# Interface edits in a minibinder against HPr

Target, the phosphocarrier protein HPr from Mycoplasmatota: MKEATFSIHYPYGMHARPATVLVAKANTFKSRITLTYRGNAVNMKSIMGVMSQGIPAKTPFKVAAEGVDEEAAILAIAGAIEDINSNL

Starting minibinder, 89 residues: PSEEYLKKFRKLLKKVGGDIDKFIEKLRKMVSKEKIGDRIRIVEIFAAAIEVLVEEMGKKGIEKNKKLKKDVMERLEEIEEEAQKAANQ

The predicted pose of the binder on its target:
Amino acid sequence: MKEATFSIHYPYGMHARPATVLVAKANTFKSRITLTYRGNAVNMKSIMGVMSQGIPAKTPFKVAAEGVDEEAAILAIAGAIEDINSNL
Amino acid sequence: PSEEYLKKFRKLLKKVGGDIDKFIEKLRKMVSKEKIGDRIRIVEIFAAAIEVLVEEMGKKGIEKNKKLKKDVMERLEEIEEEAQKAANQ
């Protein structure tokens, strides 16, 4: 299992645009990917699950990946978040 | 979300006269009938559907109604989950 903590700097937080990018990225991996915010864990491959959490801007959340491609999944998600945060 | 799906769902919502319940049922029928096998396409569809519905709820002044918003999100999540399961099968 690989995990890391991230935040979205996009002013509206985990809005449809950043959420779509991250959820789509998560769907390219075989690993089980879980996003945890304030103790509530959701399937990161579900756009509805991710958006339902209402994660605000600059607020930490945890991503955990477990599977054959778990490290690649965490690295890819980290890169996508960095790109989102750099293209405000 | 995909501009293609945003335009499609805005037209659908207009066609049903802004009726959120009818929109969700039409979405369920579309997803079930088309048997979408691409997980990325499913993400795009539901991201666009959420955006269009949130816009409509804002226009009606009901975006702050937490119970209604939660019901809409749960219904969409159920449909998305069924579509994702079908795409994996």
């Amino acid at each position: 299992m690989k995990e890391a903590t991230f935040s979205i700097h996009y002013p509206y937080g985990m809005h449809a645009r950043p959420a779509t990018v991250l959820v789509a990225k998560a769907n390219t991996f075989k690993s089980r990917i879980t996003l945890t915010y304030r103790g509530n864990a959701v399937n990161m491959k579900s756009i509805m699950g991710v958006m339902s959490q209402g994660i605000p801007a600059k607020t930490p959340f945890k991503v955990a990946a477990e599977g054959v491609d778990e490290e690649a999944a965490i690295l890819a998600i980290a890169g996508a978040i960095e790109d989102i945060n750099s293209n405000l | 979300p995909s501009e293609e799906y945003l335009k499609k769902f805005r037209k659908l919502l207009k066609k049903v006269g802004g009726d959120i319940d009818k929109f969700i049922e039409k979405l369920r029928k579309m997803v079930s009938k088309e048997k979408i096998g691409d997980r990325i396409r499913i993400v795009e569809i539901f991201a666009a559907a959420i955006e269009v519905l949130v816009e409509e709820m804002g226009k009606k002044g009901i975006e702050k109604n937490k119970k209604l918003k939660k019901d809409v999100m749960e219904r969409l999540e159920e449909i998305e989950e069924e579509a994702q399961k079908a795409a994996n099968q």

The site on HPr comprises two largely helical stretches, one including A16, R17, T20, V23, A24 and N27, the other running from K45 to S52. The binder faces them mainly with helices 3 and 4, and several of its side chains gather around target M48. All structures and binding outcomes described here are computed predictions, not measurements. Below, residues belong to the binder unless assigned to the target.

## 1. E77V/E80D

In helix 4, E77 and E80 both lie against target M48, and E80 also hydrogen-bonds to target S46 and the backbone of target I47. Following E77V/E80D, predicted binding is greatly reduced relative to the start. The candidate has no reliable placement on HPr. Aspartate keeps the charge at position 80 but may be too short for those hydrogen bonds, while valine may weaken the helix.

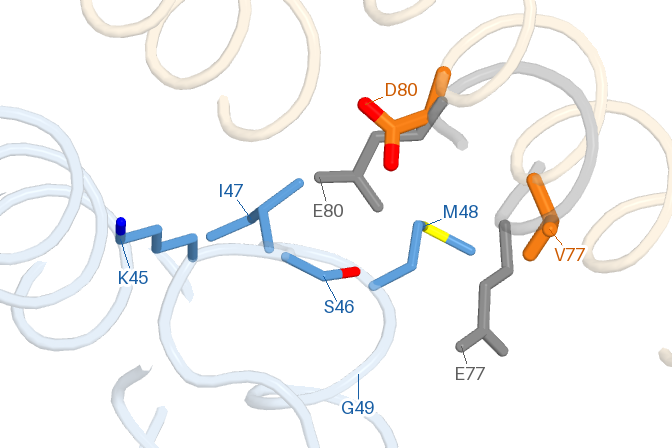
E77V and E80D near target S46, I47 and M48, with old side chains in gray, new ones in orange and target residues in blue. Dashes in these pictures mark polar contacts in a single prediction; some don't hold up in repeat predictions, and the text doesn't count them.

## 2. L6E/E77K

L6, in helix 1, has no lasting contact with HPr, whereas E77 touches target M48. Introducing L6E/E77K increases the predicted affinity, and both edits are carried forward. E6 remains uninvolved and K77 still touches target M48, so the contacts do not explain the gain.

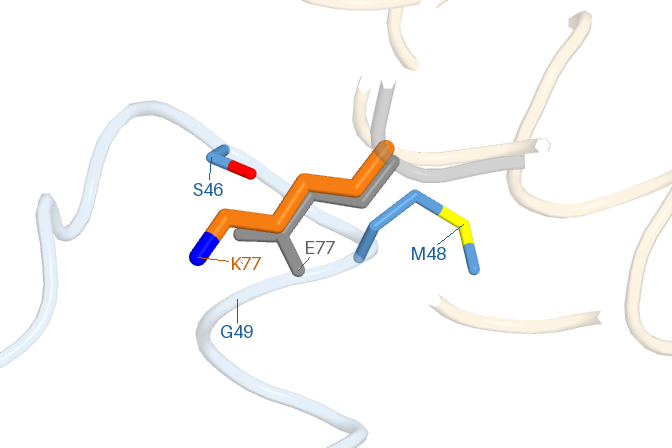
E77K beside target S46, M48 and G49.

## 3. P1S/I40Y

The N-terminal P1 rests on target R17, and I40, in helix 3, on target A24. The P1S/I40Y candidate is predicted to bind far less well than the best design so far. No dependable binding mode emerges. Tyrosine may be too bulky opposite target A24, although the loss of the proline could also matter.

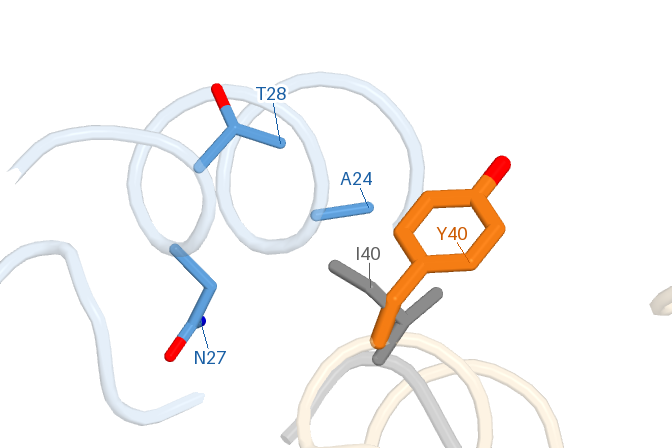
I40Y beside target A24, N27 and T28.

## 4. V43I/L76I/E80L

V43, in helix 3, covers target T20, V23 and A24, while in helix 4 L76 meets target M48 and E80 makes its hydrogen bonds. Owing to V43I/L76I/E80L, the modelled complex weakens sharply, and its geometry becomes uncertain. The first two edits are conservative, but a leucine side chain cannot accept hydrogen bonds, making E80L a plausible though unisolated cause.

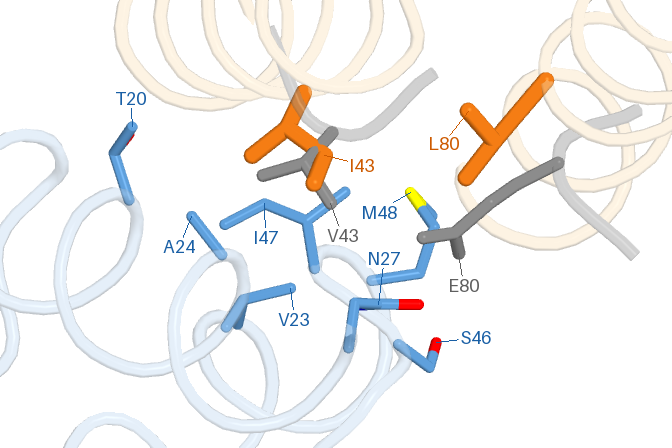
V43I and E80L with target T20, V23, A24, S46 and I47.

## 5. A47F/L76Q

A47, in helix 3, only grazes target T20 and I47, and L76 lies against target M48. Should the binder carry A47F/L76Q, its affinity is expected to fall steeply. The candidate cannot be positioned with confidence. Phenylalanine may overfill the space at position 47, and glutamine puts a polar amide where the target methionine had a hydrophobic partner.

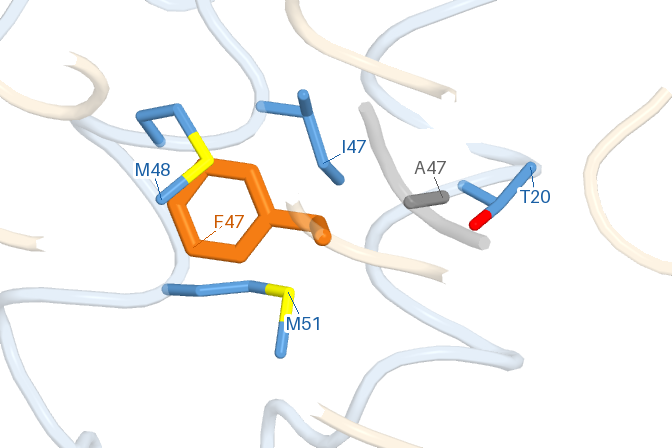
A47F, laid onto the earlier design's pose, near target T20, I47, M48 and M51.

## 6. R39E/I50L/Q84F

In helix 3, R39 hydrogen-bonds to target N27 and I50 contacts target M48 and M51. Q84, in helix 4, hydrogen-bonds to the backbone of target K45. Following R39E/I50L/Q84F, computed binding is much reduced. L50 keeps both methionine contacts, but E39 and F84 merely brush the target, and V43 loses target T20. The missing hydrogen bonds and altered packing may both contribute.

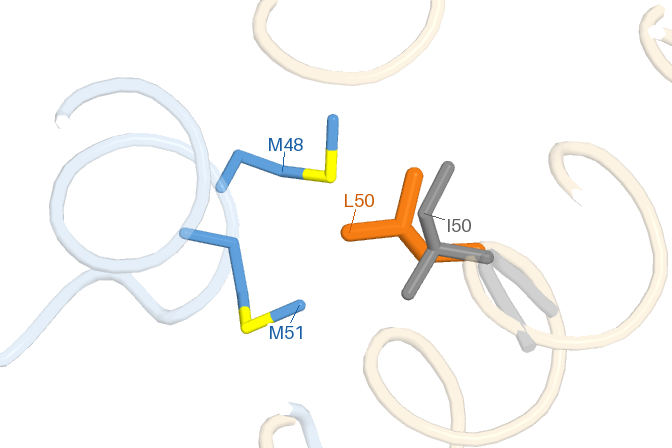
I50L beside target M48 and M51.

## 7. P1M/K77E/Q84R

P1 touches target R17, K77 touches target M48, and Q84 bonds to the backbone of target K45. Introducing P1M/K77E/Q84R decreases the predicted affinity. M1 makes no stable contact, E77 keeps target M48, and R84 touches target K45 without the hydrogen bond. R39 also loses its bond to target N27 and lies near target K45, suggesting that too much positive charge collects at this edge.

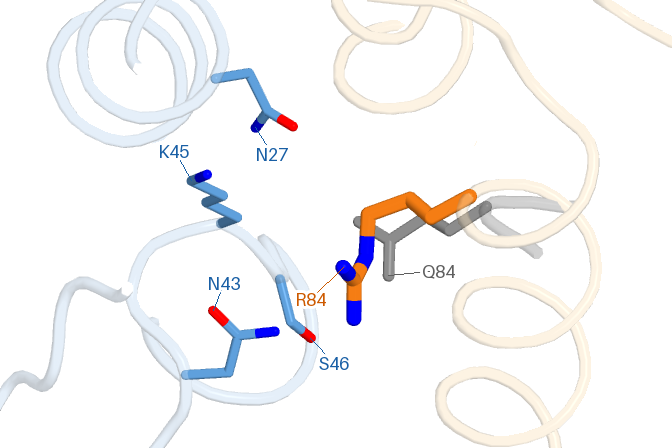
Q84R near target N27, N43, K45 and S46.

## 8. I40V/E80S

I40 sits on target A24, and E80 bonds to target S46 and the backbone of target I47. The I40V/E80S candidate is modelled as a much poorer binder than the best design so far, with no trustworthy bound arrangement. Both side chains are shorter, and serine, although polar, probably lacks the reach and charge to replace glutamate.

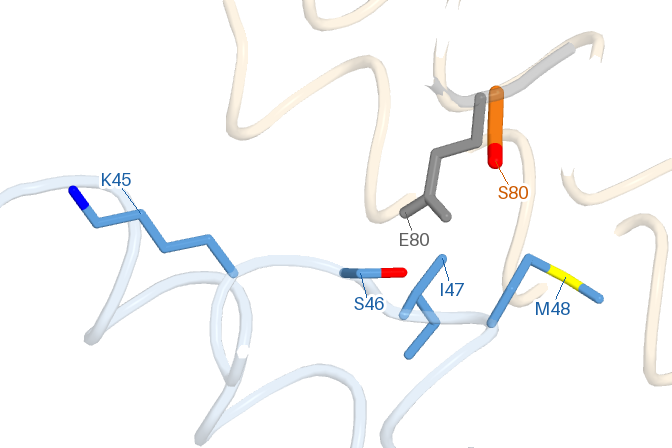
E80S beside target K45, S46, I47 and M48.

## 9. F46R/E80R/Q84E

F46, in helix 3, lies against target M48, while E80 and Q84 hydrogen-bond along target K45 to I47. Owing to F46R/E80R/Q84E, the predicted complex weakens greatly and has no well-defined structure. A likely reason is that R46 brings charge into a hydrophobic patch, while R80 replaces a hydrogen-bond acceptor with a donor.

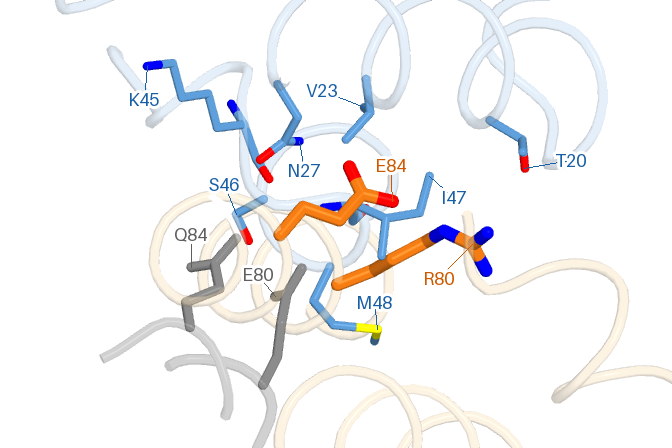
E80R and Q84E, laid onto the earlier design's pose, near target N27 and K45 to M48.

## 10. A47G/E80M/Q84M

A47 lightly touches target T20 and I47, and E80 and Q84 supply polar contacts to target K45 to I47. Should the binder carry A47G/E80M/Q84M, its computed affinity drops sharply. Its position on HPr is unresolved. Methionine offers similar length but little hydrogen bonding, and glycine may loosen helix 3.

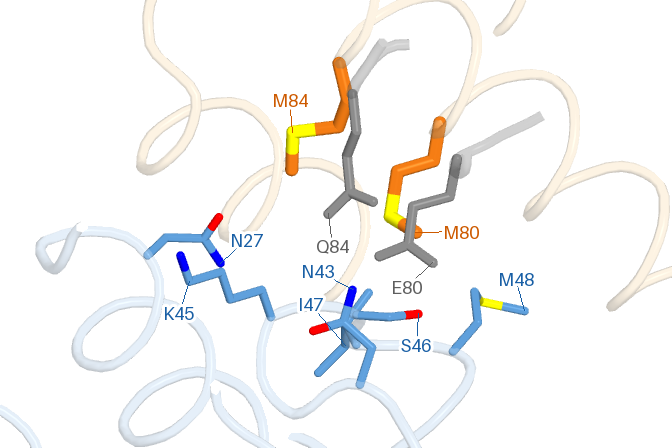
E80M and Q84M near target K45, S46, I47 and M48.

## 11. G37K/I50A

G37 lies in a loop without persistent target contact, and I50 meets target M48 and M51. Following G37K/I50A, predicted binding is greatly enhanced, and this candidate becomes the best design so far. K37 gains no steady contact, while A50 still touches both methionines. The smaller side chain may accommodate them better, and alanine suits a helix, although replacing glycine could also stiffen the loop.

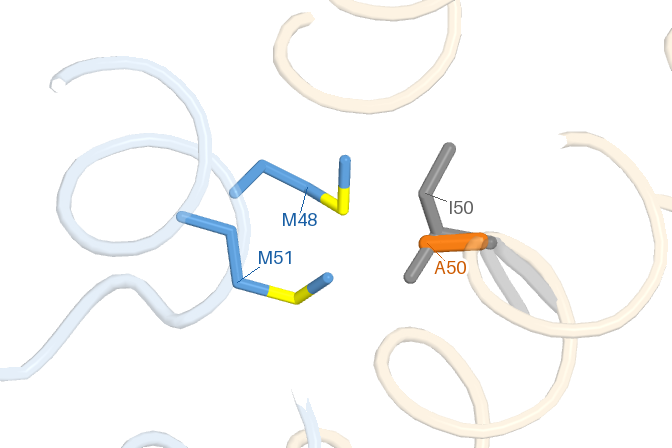
I50A beside target M48 and M51.

## 12. K8E/K14E/R39P

K8 and K14, in helix 1, do not engage HPr, whereas R39 hydrogen-bonds to target N27. Introducing K8E/K14E/R39P increases the modelled affinity, and all three edits are kept. P39 touches target N27 without the hydrogen bond, which is therefore dispensable here, and the glutamates remain outside the interface. Proline may suit the beginning of helix 3, or the lower positive charge may help.

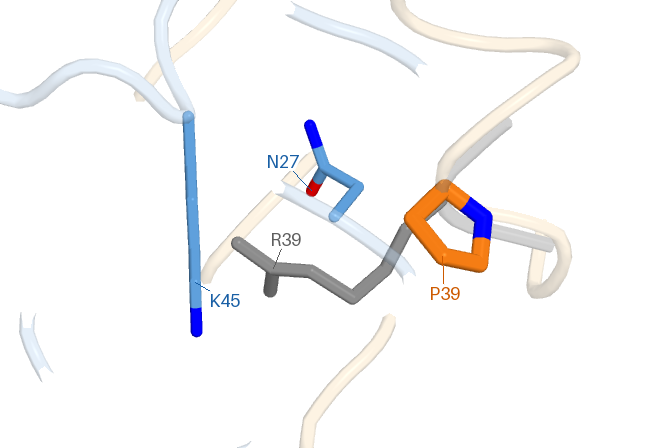
R39P near target N27 and K45.

## 13. P39Q/I40F/A50I

P39 contacts target N27, I40 target A24, and A50 target M48 and M51. The P39Q/I40F/A50I candidate is predicted to be a far worse binder than the best design so far. Q39 scarcely reaches target N27, F40 stays on target A24, and I50 retains only target M51. Added bulk along helix 3 may prevent it from seating closely.

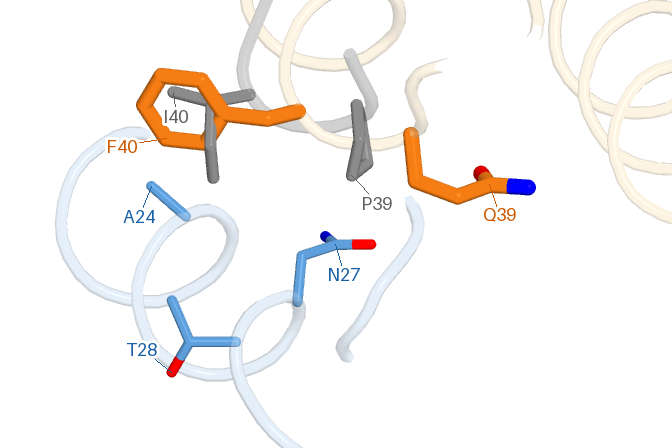
P39Q and I40F beside target A24, N27 and T28.

## 14. P39E/K77M

P39 rests on target N27 and K77 on target M48. Owing to P39E/K77M, the computed complex weakens. Both new residues keep those partners, but P1 loses target A16 and R17. This may reflect a small shift of the binder, since the local contacts offer no explanation.

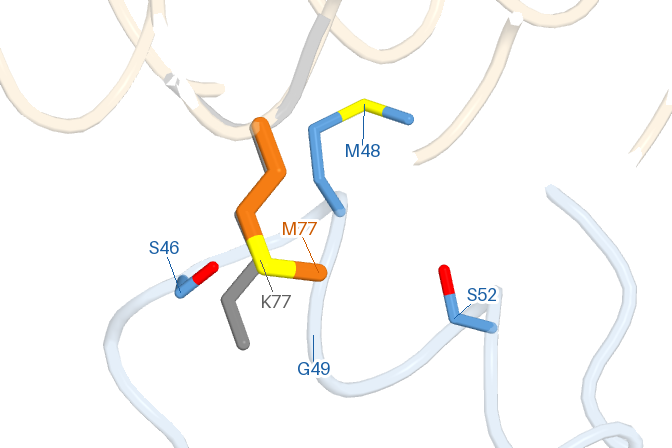
K77M near target S46, M48, G49 and S52.

## 15. F46I/A50M/K77V

F46, A50 and K77 all border target M48, with A50 also reaching target M51. Should the binder carry F46I/A50M/K77V, its affinity is expected to fall markedly. I46 touches target I47 and M48, V77 keeps target M48, and M50 keeps only target M51. E6 gains a salt bridge to target R17, but P1 loses its contacts and V43 leaves target T20. Reshaping the pocket around the methionine appears to displace the binder.

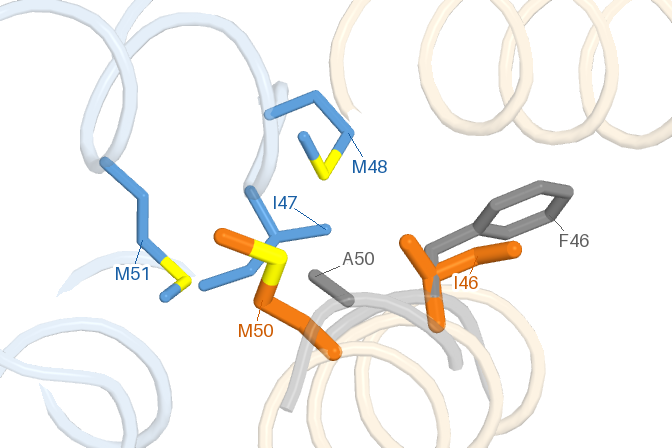
F46I and A50M beside target I47, M48 and M51.

## 16. P39T/A50E

P39 meets target N27, and A50 faces target M48 and M51. Following P39T/A50E, predicted binding is severely reduced, and no credible docking remains. Burying a carboxylate against the methionines is probably costly, though the loss of proline may add to the effect.

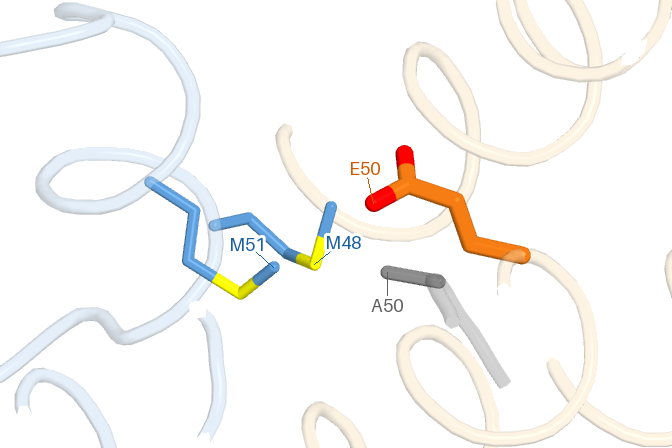
A50E, laid onto the earlier design's pose, beside target M48 and M51.

## 17. V16T/V43F/Q84R

V16, in helix 1, has no regular target contact, V43 fits against target T20, V23 and I47, and Q84 bonds to the backbone of target K45. Introducing V16T/V43F/Q84R greatly decreases the predicted affinity. T16 stays uninvolved, R84 keeps the bond, and F43 exchanges target T20 for target A24. P1 and P39 lose their contacts, while E51 forms a salt bridge with target R17, M73 reaches target M51 and K77 reaches target G49. The large ring may tilt the binder into a poorer fit despite these additions.

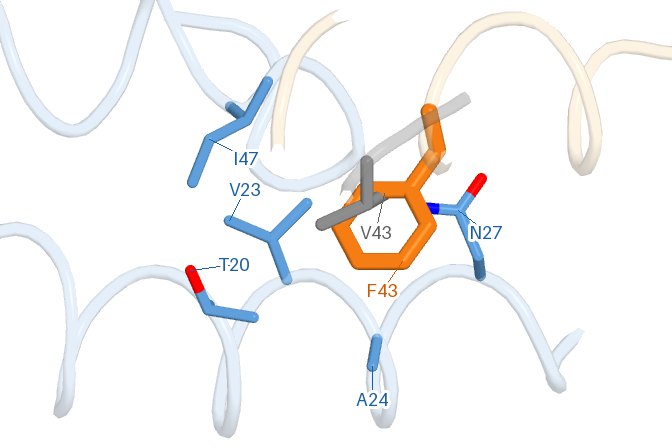
V43F among target T20, V23, A24, N27 and I47.

## 18. K77M/E80R

K77 touches target M48, and E80 hydrogen-bonds to target S46 and the backbone of target I47 and M48. The K77M/E80R candidate is predicted to bind far more weakly than the best design so far, and its orientation is uncertain. K77M is compatible with a defined complex in candidate 14, which points to the charge reversal at position 80 as the likelier cause.

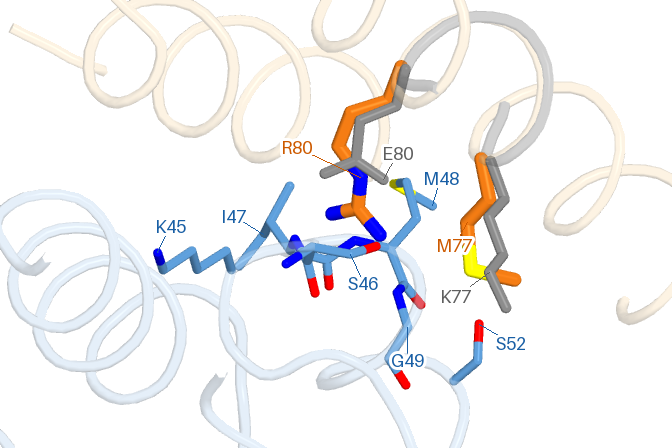
K77M and E80R, laid onto the earlier design's pose, near target K45 to G49 and S52.

## What the predictions favor

The best design overall is candidate 12, which carries L6E/K8E/K14E/G37K/R39P/I50A/E77K. Its interface is modelled with confidence, and it is predicted to bind far better than the start.

Final sequence: PSEEYEKEFRKLLEKVGGDIDKFIEKLRKMVSKEKIKDPIRIVEIFAAAAEVLVEEMGKKGIEKNKKLKKDVMERLKEIEEEAQKAANQ

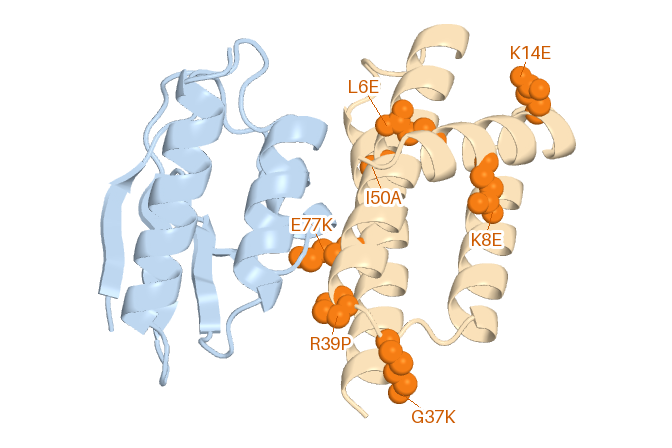
The final complex, with HPr in pale blue, the binder in pale orange and side chains that differ from the start as orange spheres.

The predictions favor a binder that surrounds target M48 with F46, A50, M73, L76 and K77, while E80 hydrogen-bonds to target S46 and the adjoining backbone. Every candidate replacing this glutamate, whether with a shorter, nonpolar or positive residue, loses a reliable binding mode, although each also carries other edits. Glutamine at position 84 adds a bond to the backbone of target K45.

Along helix 3, compact nonpolar side chains are favored: P39 against target N27, I40 against target A24, V43 against target T20, V23 and I47, and alanines at positions 47 and 50. P1 covers target A16 and R17. Because edits occur in groups, these individual preferences remain inferences. Taken together, the predictions discourage aromatic residues at positions 40, 43 and 47, bulk at position 50, and polar or charged residues at positions 46, 50 and 76.